Mutating a minibinder against an Asgard metallo-beta-lactamase domain protein

The target is a metallo-beta-lactamase domain-containing protein from the Asgard group.

Target sequence: MDLRIVPGVSWSANCYLLIDEEQNKLLIIDLGLDGRLTGYSLRKSLEELLGENSEDFEVEVFLTHSHIDHIAGENNLLPFKSLVFSASKIAAEHINSRDHVTLLQQFGGKITFSVEKTYEDGATFSFAGNEFQVLHCPGHTDGSAVLFSPTMQALFSGDVVFKGSIGRMDLPTGNPEEMRQSLKRLLEYDIQHLYSGHGEALHGNVKRNIQRALQLF

Starting binder sequence: MSIVRVFYFGPHLVAEKDGKPRILASNPEKVEVFDGPDEVEVIVELTEWNRKTLRFEKARKRFRIKR

Computed backbone of the complex, before any changes:
Amino acid sequence: MDLRIVPGVSWSANCYLLIDEEQNKLLIIDLGLDGRLTGYSLRKSLEELLGENSEDFEVEVFLTHSHIDHIAGENNLLPFKSLVFSASKIAAEHINSRDHVTLLQQFGGKITFSVEKTYEDGATFSFAGNEFQVLHCPGHTDGSAVLFSPTMQALFSGDVVFKGSIGRMDLPTGNPEEMRQSLKRLLEYDIQHLYSGHGEALHGNVKRNIQRALQLF
Amino acid sequence: MSIVRVFYFGPHLVAEKDGKPRILASNPEKVEVFDGPDEVEVIVELTEWNRKTLRFEKARKRFRIKR
């Protein structure tokens, strides 16, 4: 299994591509912004990764939370064999209703998809020989969820925690006490690699990074 | 005598009094700090979510951290 990082352009989120070449499956974590705002960086990465074989792939897009800069990049996608969008139940409700928590109206964004696959807190799945756990980590939004892989020792954190910072908590459904509890919970996991919604990856010292963020509370 | 520091942690403007931090604002547009003998005053201008009007609105907030 290979991991490809698509760094966010401007205020767009990072996107993470996990490919299972043996089973022709792709897991995309977050979509970023509309391709017109990012120079279609996600689309170009998908073309480089899949080429003309995109229609052979079964694709799941996992959305870490409901904010526009993570969900609005639908026009970067290629034609696939199948395509499903997934999130926590709470994030899915915001996304499917296009409510004010998404910030779509605030920033003039539009989406045409719906999230039909939801994960409960603690749900597990396998992808390309790796285990993944979905952890609901509210605080940035009430629907924020992260993916932790114990086999990769990797956390895909969305906007819960970054290298040297945390997500803001003053937007709709933001909650400092929920963020504090979510960060404390993440200390229970053996995380060696942090892949967040914005900024650079962090390799090593991830627990110390989270402990420093907790000092804000 | 209390020690008060005002600094950024990522996008967050933080005031720390005797080692205890408090986030004052995230992504403020303008910040003014007035360091006085009895208090530190921090004035911020920002765009924030107003839960009553359901809109983002410009706001000006004043924080007074007493020594």

All structures and effects on binding here are computed rather than measured, and reflect how a predictive model judges the interface.

Q: Is the binder mutation F56Y expected to enhance or reduce affinity?

A: It is expected to reduce it. F56, on the binder's sixth strand, rests against target L103, Q106 and L171, whereas the tyrosine mutant cannot be placed reliably. The added hydroxyl may be unwelcome on this largely nonpolar patch. The starting design stays.

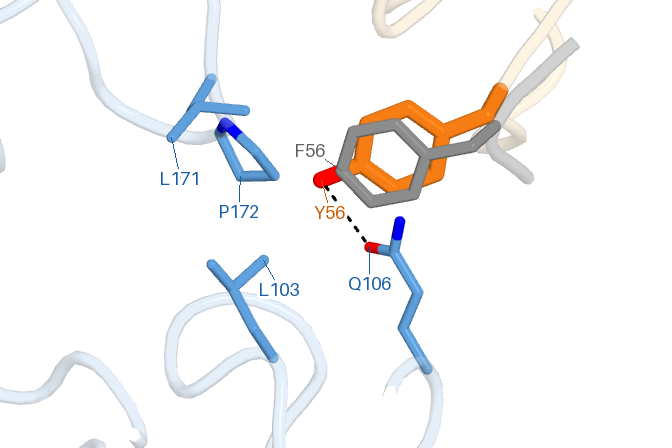
F56Y beside target L103, Q106, L171 and P172, with the old side chain gray, the new one orange and target residues blue. Each close-up shows one of several predicted models, with close polar atoms joined by dashes; the discussion ignores those that don't recur across predictions.

Q: Would S26R make the binder better in the model?

A: Probably not; it looks worse, so serine stays. S26, on the third strand, lies against target R168, and with arginine there the binding mode becomes uncertain. A long, positive side chain plausibly crowds and repels the target's own arginine.

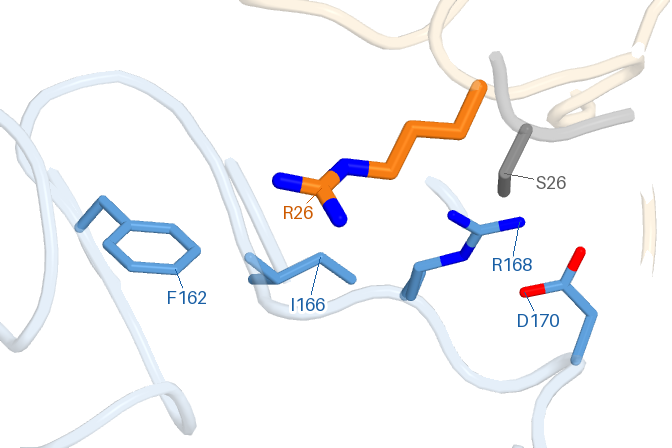
S26R with target F162, I166, R168 and D170.

Q: Could you tell me whether G10H improves predicted affinity?

A: No, predicted affinity is steady, and glycine is kept. The binder's loop residue G10 only grazes target G164 and S165. Histidine likewise just brushes S165, so its ring seems to add little.

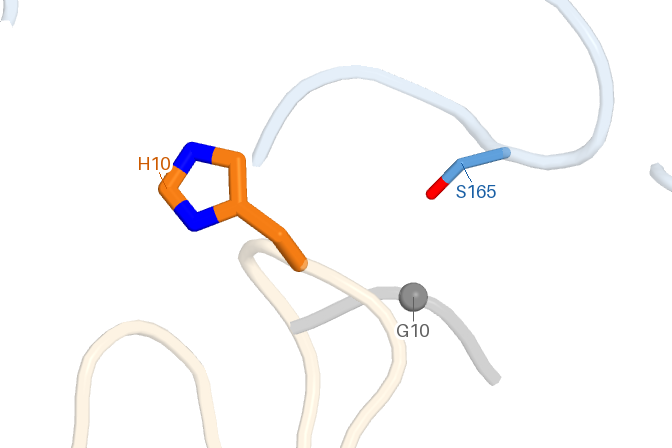
G10H with target S165.

Q: How does predicted affinity change with I23L?

A: Predicted affinity falls, and the mutant is set aside. I23, on the third strand, meets target L216, but the leucine mutant has no dependable fit. Both side chains are hydrophobic and equal in size, so shape may matter: isoleucine branches nearer the backbone, which generally suits a strand.

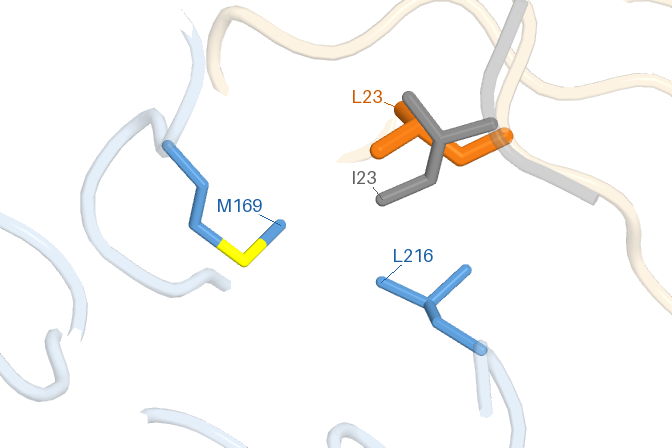
I23L with target M169 and L216.

Q: Is modelled binding better after F9H, or not?

A: Not better; it is about the same, so F9 stays. On the first strand, this phenylalanine covers target G164, S165 and L216. Histidine gives up L216 but still lies against the other two, hydrogen bonding to the G164 backbone and, through its own backbone, to S165. Polar contact may offset the lost hydrophobic packing.

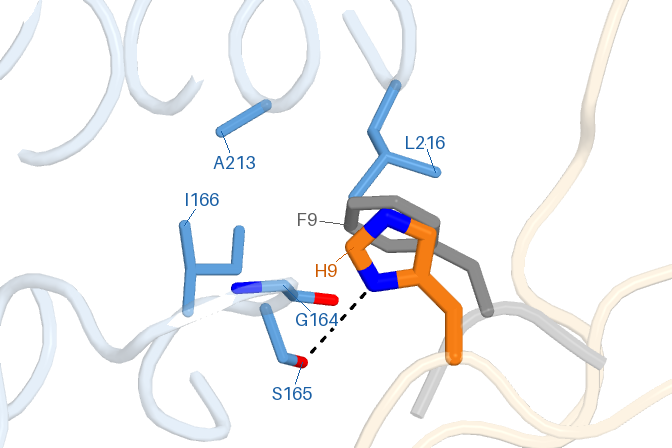
F9H with target G164, S165, I166, A213 and L216.

Q: Is predicted binding lost with G10P?

A: No, it is preserved in the prediction. Where glycine skims target G164 and S165, proline has a backbone hydrogen bond to S165. The loop apparently tolerates stiffening but gains nothing clear from it, and the mutation is not adopted.

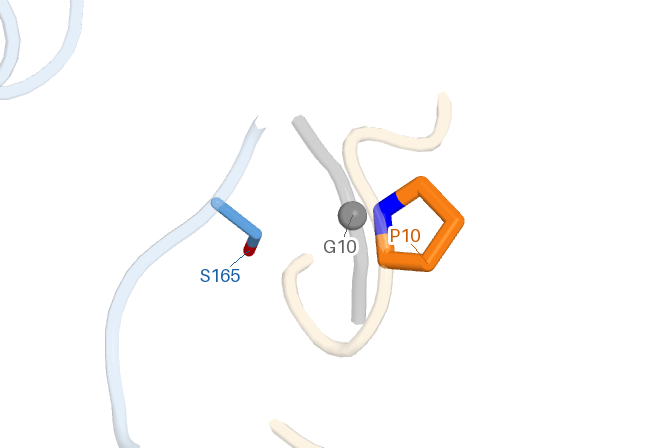
G10P with target S165.

Q: Is N27L expected to be affinity-enhancing or affinity-reducing?

A: It is expected to be enhancing, and this mutant becomes the best design so far. Both asparagine and leucine at this binder loop position make only glancing contact with target R168, so the contacts do not explain the gain.

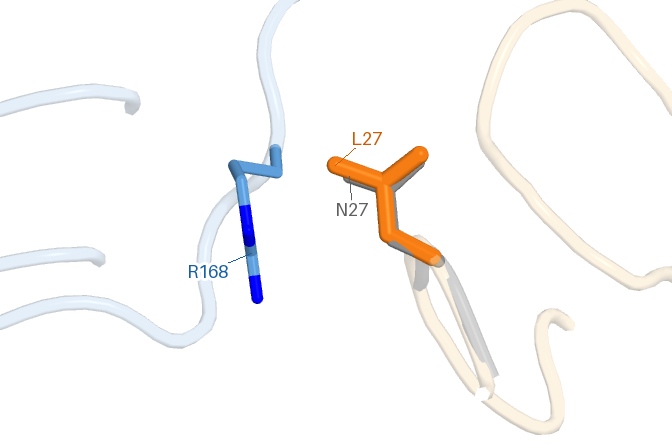
N27L with target R168.

Q: Would H12F be predicted to make the binder better?

A: Probably not; it looks far worse, and H12 is retained. From the second strand, this histidine hydrogen bonds to the backbone of target I166 and leans on R168. The mutant finds no convincing position on the target. Phenylalanine offers a ring without nitrogens, which suggests that the hydrogen bond is an important anchor.

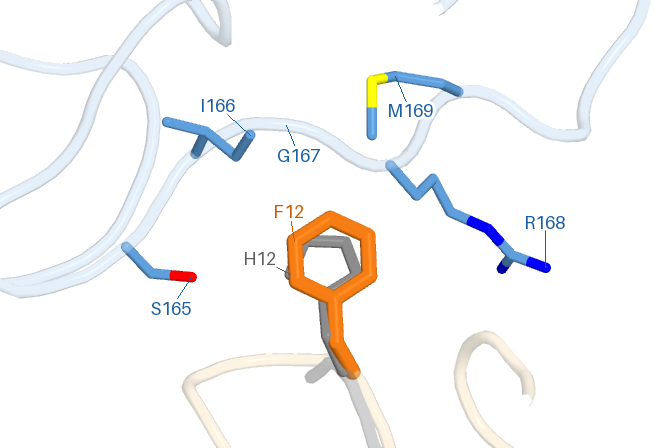
H12F with target S165, I166, G167, R168 and M169.

Q: Could you say whether P11I improves computed affinity?

A: Yes, computed affinity improves, and P11I joins N27L in the best design so far. The loop proline hardly reaches target S165 and I166, while isoleucine makes a backbone hydrogen bond to S165. Unlike proline, it has a backbone NH to donate, which may explain the gain. Binder H12 also settles against target I166. In exchange, binder F9 loses its backbone hydrogen bond to S165, and binder P21 and S26 ease away from target Q215 and R168, respectively.

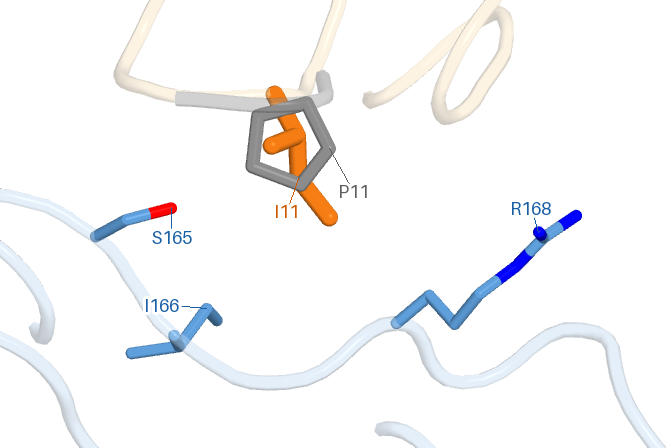
P11I with target S165, I166 and R168.

Q: What change in predicted affinity results from S26G?

A: Predicted affinity falls sharply, so serine remains. S26 now only brushes target R168 and D170, yet the glycine mutant cannot be positioned with confidence. Such light contacts hardly explain the drop; perhaps glycine loosens the strand.

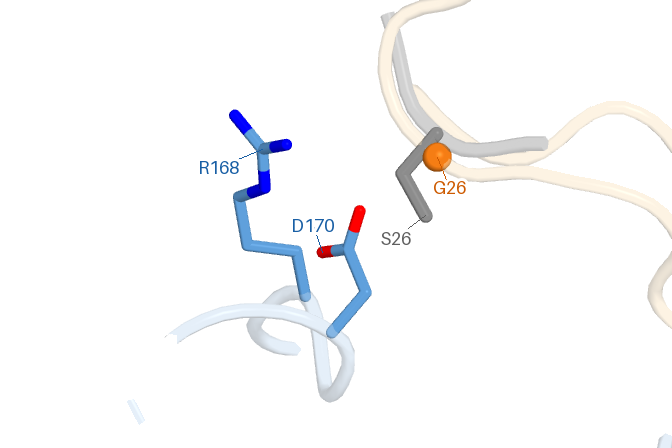
S26G with target R168 and D170.

Q: Is predicted binding better after G10Q, or not?

A: Not better; it is predicted to be much worse, and G10 stays. Glycine still just grazes target G164 and S165, and the glutamine mutant yields no trustworthy complex. The contacts give no clear reason. Histidine and proline are tolerated before N27L and P11I, so the altered binder may be less forgiving here.

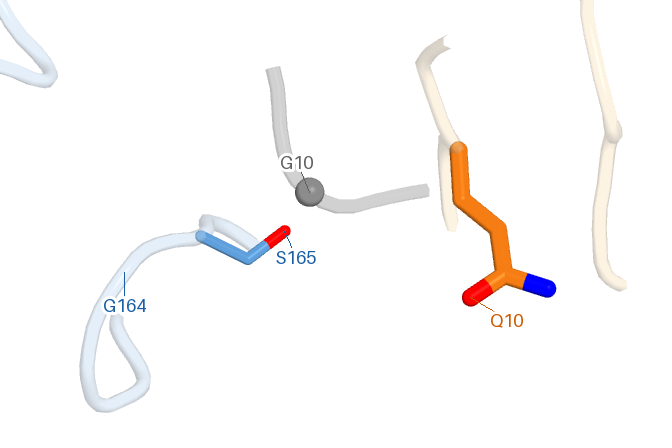
G10Q laid onto the earlier design's pose, with target G164 and S165.

Q: Is modelled binding lost with P21Y?

A: Yes, modelled binding declines, and proline is kept. P21, on the third strand, sits against target L216. Tyrosine touches both Q215 and L216, but binder I11 loses its backbone hydrogen bond to target S165. The larger ring may nudge the binder out of position.

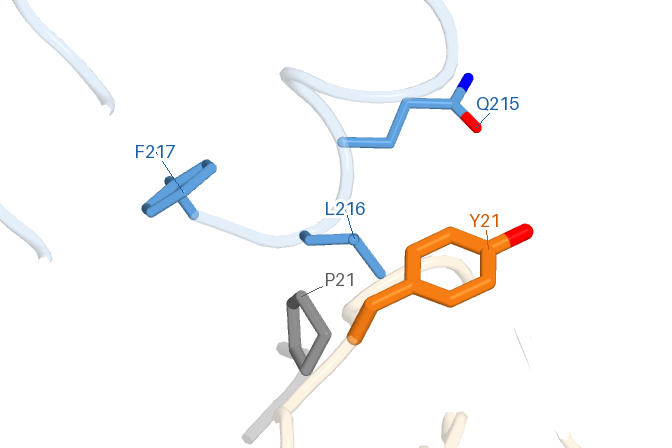
P21Y with target Q215, L216 and F217.

Q: Is I23G expected to raise or lower affinity?

A: It is expected to lower it greatly, so I23 stays. Isoleucine now has only slight contact with target M169 and L216, but with glycine the binder's placement is unresolved. Together with I23L, this suggests that isoleucine helps hold the strand in shape.

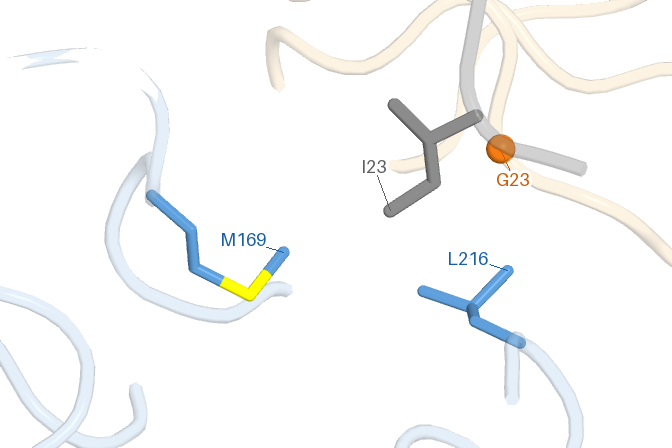
I23G with target M169 and L216.

Q: Would F56L make the binder better in the prediction?

A: Probably, yes, and it is carried forward with N27L and P11I. Phenylalanine here contacts target L103, Q106, F107 and L171. Leucine keeps F107 and makes a backbone hydrogen bond to Q106, while binder W49 gains contact with target L103. A smaller side chain that is still nonpolar may let this region sit closer.

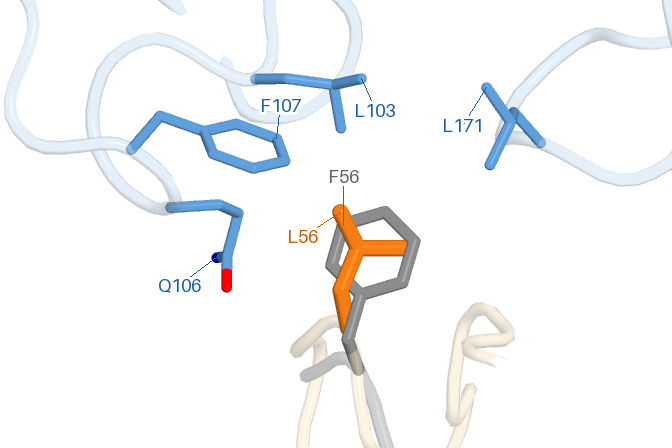
F56L with target L103, Q106, F107 and L171.

Q: Could you tell me whether L56K improves predicted affinity?

A: No, predicted affinity drops steeply, and leucine remains. L56 has its backbone bond to target Q106 and nestles against F107, whereas the lysine mutant has no reliable arrangement. Burying a charge is probably costly, consistent with the decline for tyrosine's hydroxyl.

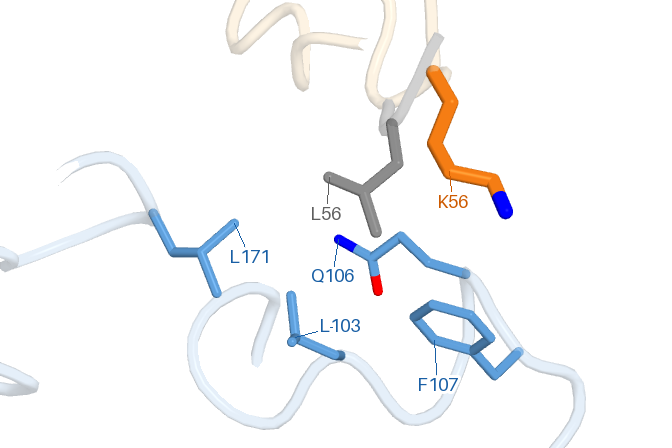
L56K with target L103, Q106, F107 and L171.

Q: What happens to predicted affinity with P21H?

A: Predicted affinity falls, so P21 stays. Histidine keeps proline's contact with target L216 and adds a hydrogen bond to the Q215 backbone, and binder I23 regains contact with L216. These gains do not explain the decline, although both this mutant and P21Y suggest that compact, rigid proline fits better than an aromatic ring.

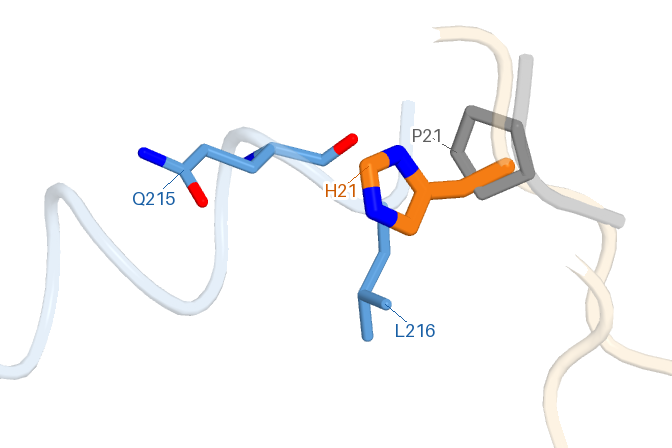
P21H with target Q215 and L216.

Q: Is computed binding better after F9N, or not?

A: Not better; it is computed to be far worse, and F9 is retained. Phenylalanine now spans target G164, S165, R212, A213 and L216, while asparagine offers only a hydrogen bond to S165. Binder I11 picks up target F162 but loses its backbone bond to S165 and its contact with R168. Given the earlier tolerance of histidine, a flat ring seems to be what matters.

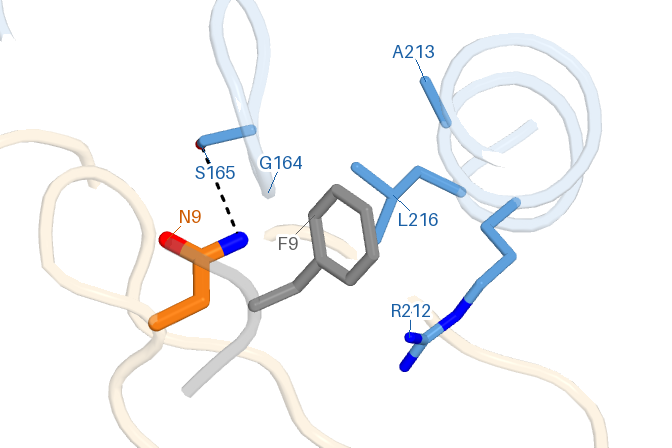
F9N with target G164, S165, R212, A213 and L216.

Q: Is predicted binding lost with I11Y?

A: No, it is predicted to be preserved, but without a gain I11 stays. Isoleucine has a backbone hydrogen bond to target S165 and touches R168. Tyrosine instead lies along target F162, G167 and R168 and hydrogen bonds to the R168 backbone, apparently an even trade.

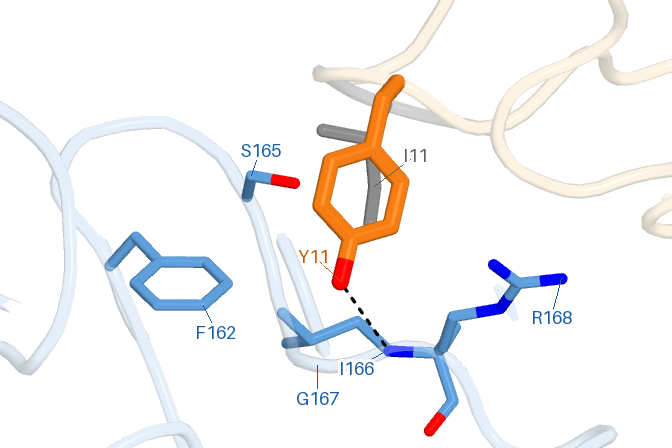
I11Y with target F162, S165, I166, G167 and R168.

The best design overall carries P11I, N27L and F56L. It is predicted to bind far better than the starting design, and its interface is modelled with confidence.

Final binder sequence: MSIVRVFYFGIHLVAEKDGKPRILASLPEKVEVFDGPDEVEVIVELTEWNRKTLRLEKARKRFRIKR

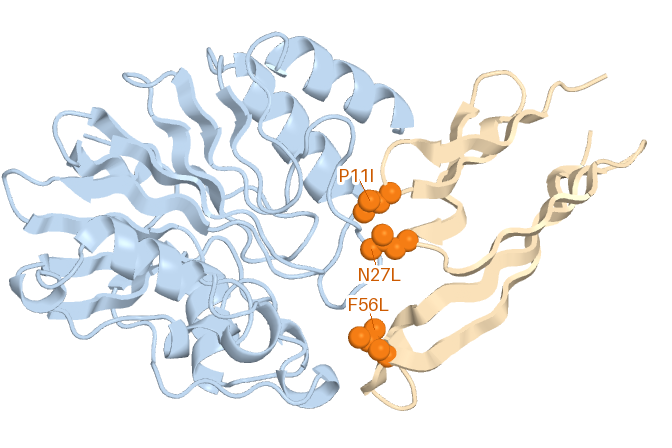
The final complex, with the target pale blue, the binder pale orange and side chains that differ from the start as orange spheres.

Against this target, the predictions favor a binder that hydrogen bonds along the target loop from S165 to R168 and covers the nonpolar patches nearby. At that loop, they favor histidine at binder position 12 to reach the backbone of target I166, and isoleucine or tyrosine over proline at position 11. Near target R168, they prefer serine at binder position 26 and, for unclear reasons, leucine at 27.

Around target L216, the predictions favor a ring at binder position 9, proline at 21 and isoleucine at 23. At target Q106 and F107, they favor leucine at binder position 56, with binder W49 covering target H100, L103, Q106 and P172. Binder V14 touches target L216, and binder T47 and L54 add backbone hydrogen bonds to target R168 and Q106, respectively, though no mutant tests these residues or W49.

The binder changes predicted to weaken binding are a hydroxyl or positive charge at 56, arginine or glycine at 26, leucine or glycine at 23, aromatic rings at 21, glutamine at 10, loss of the ring at 9 and loss of the hydrogen bonding side chain at 12.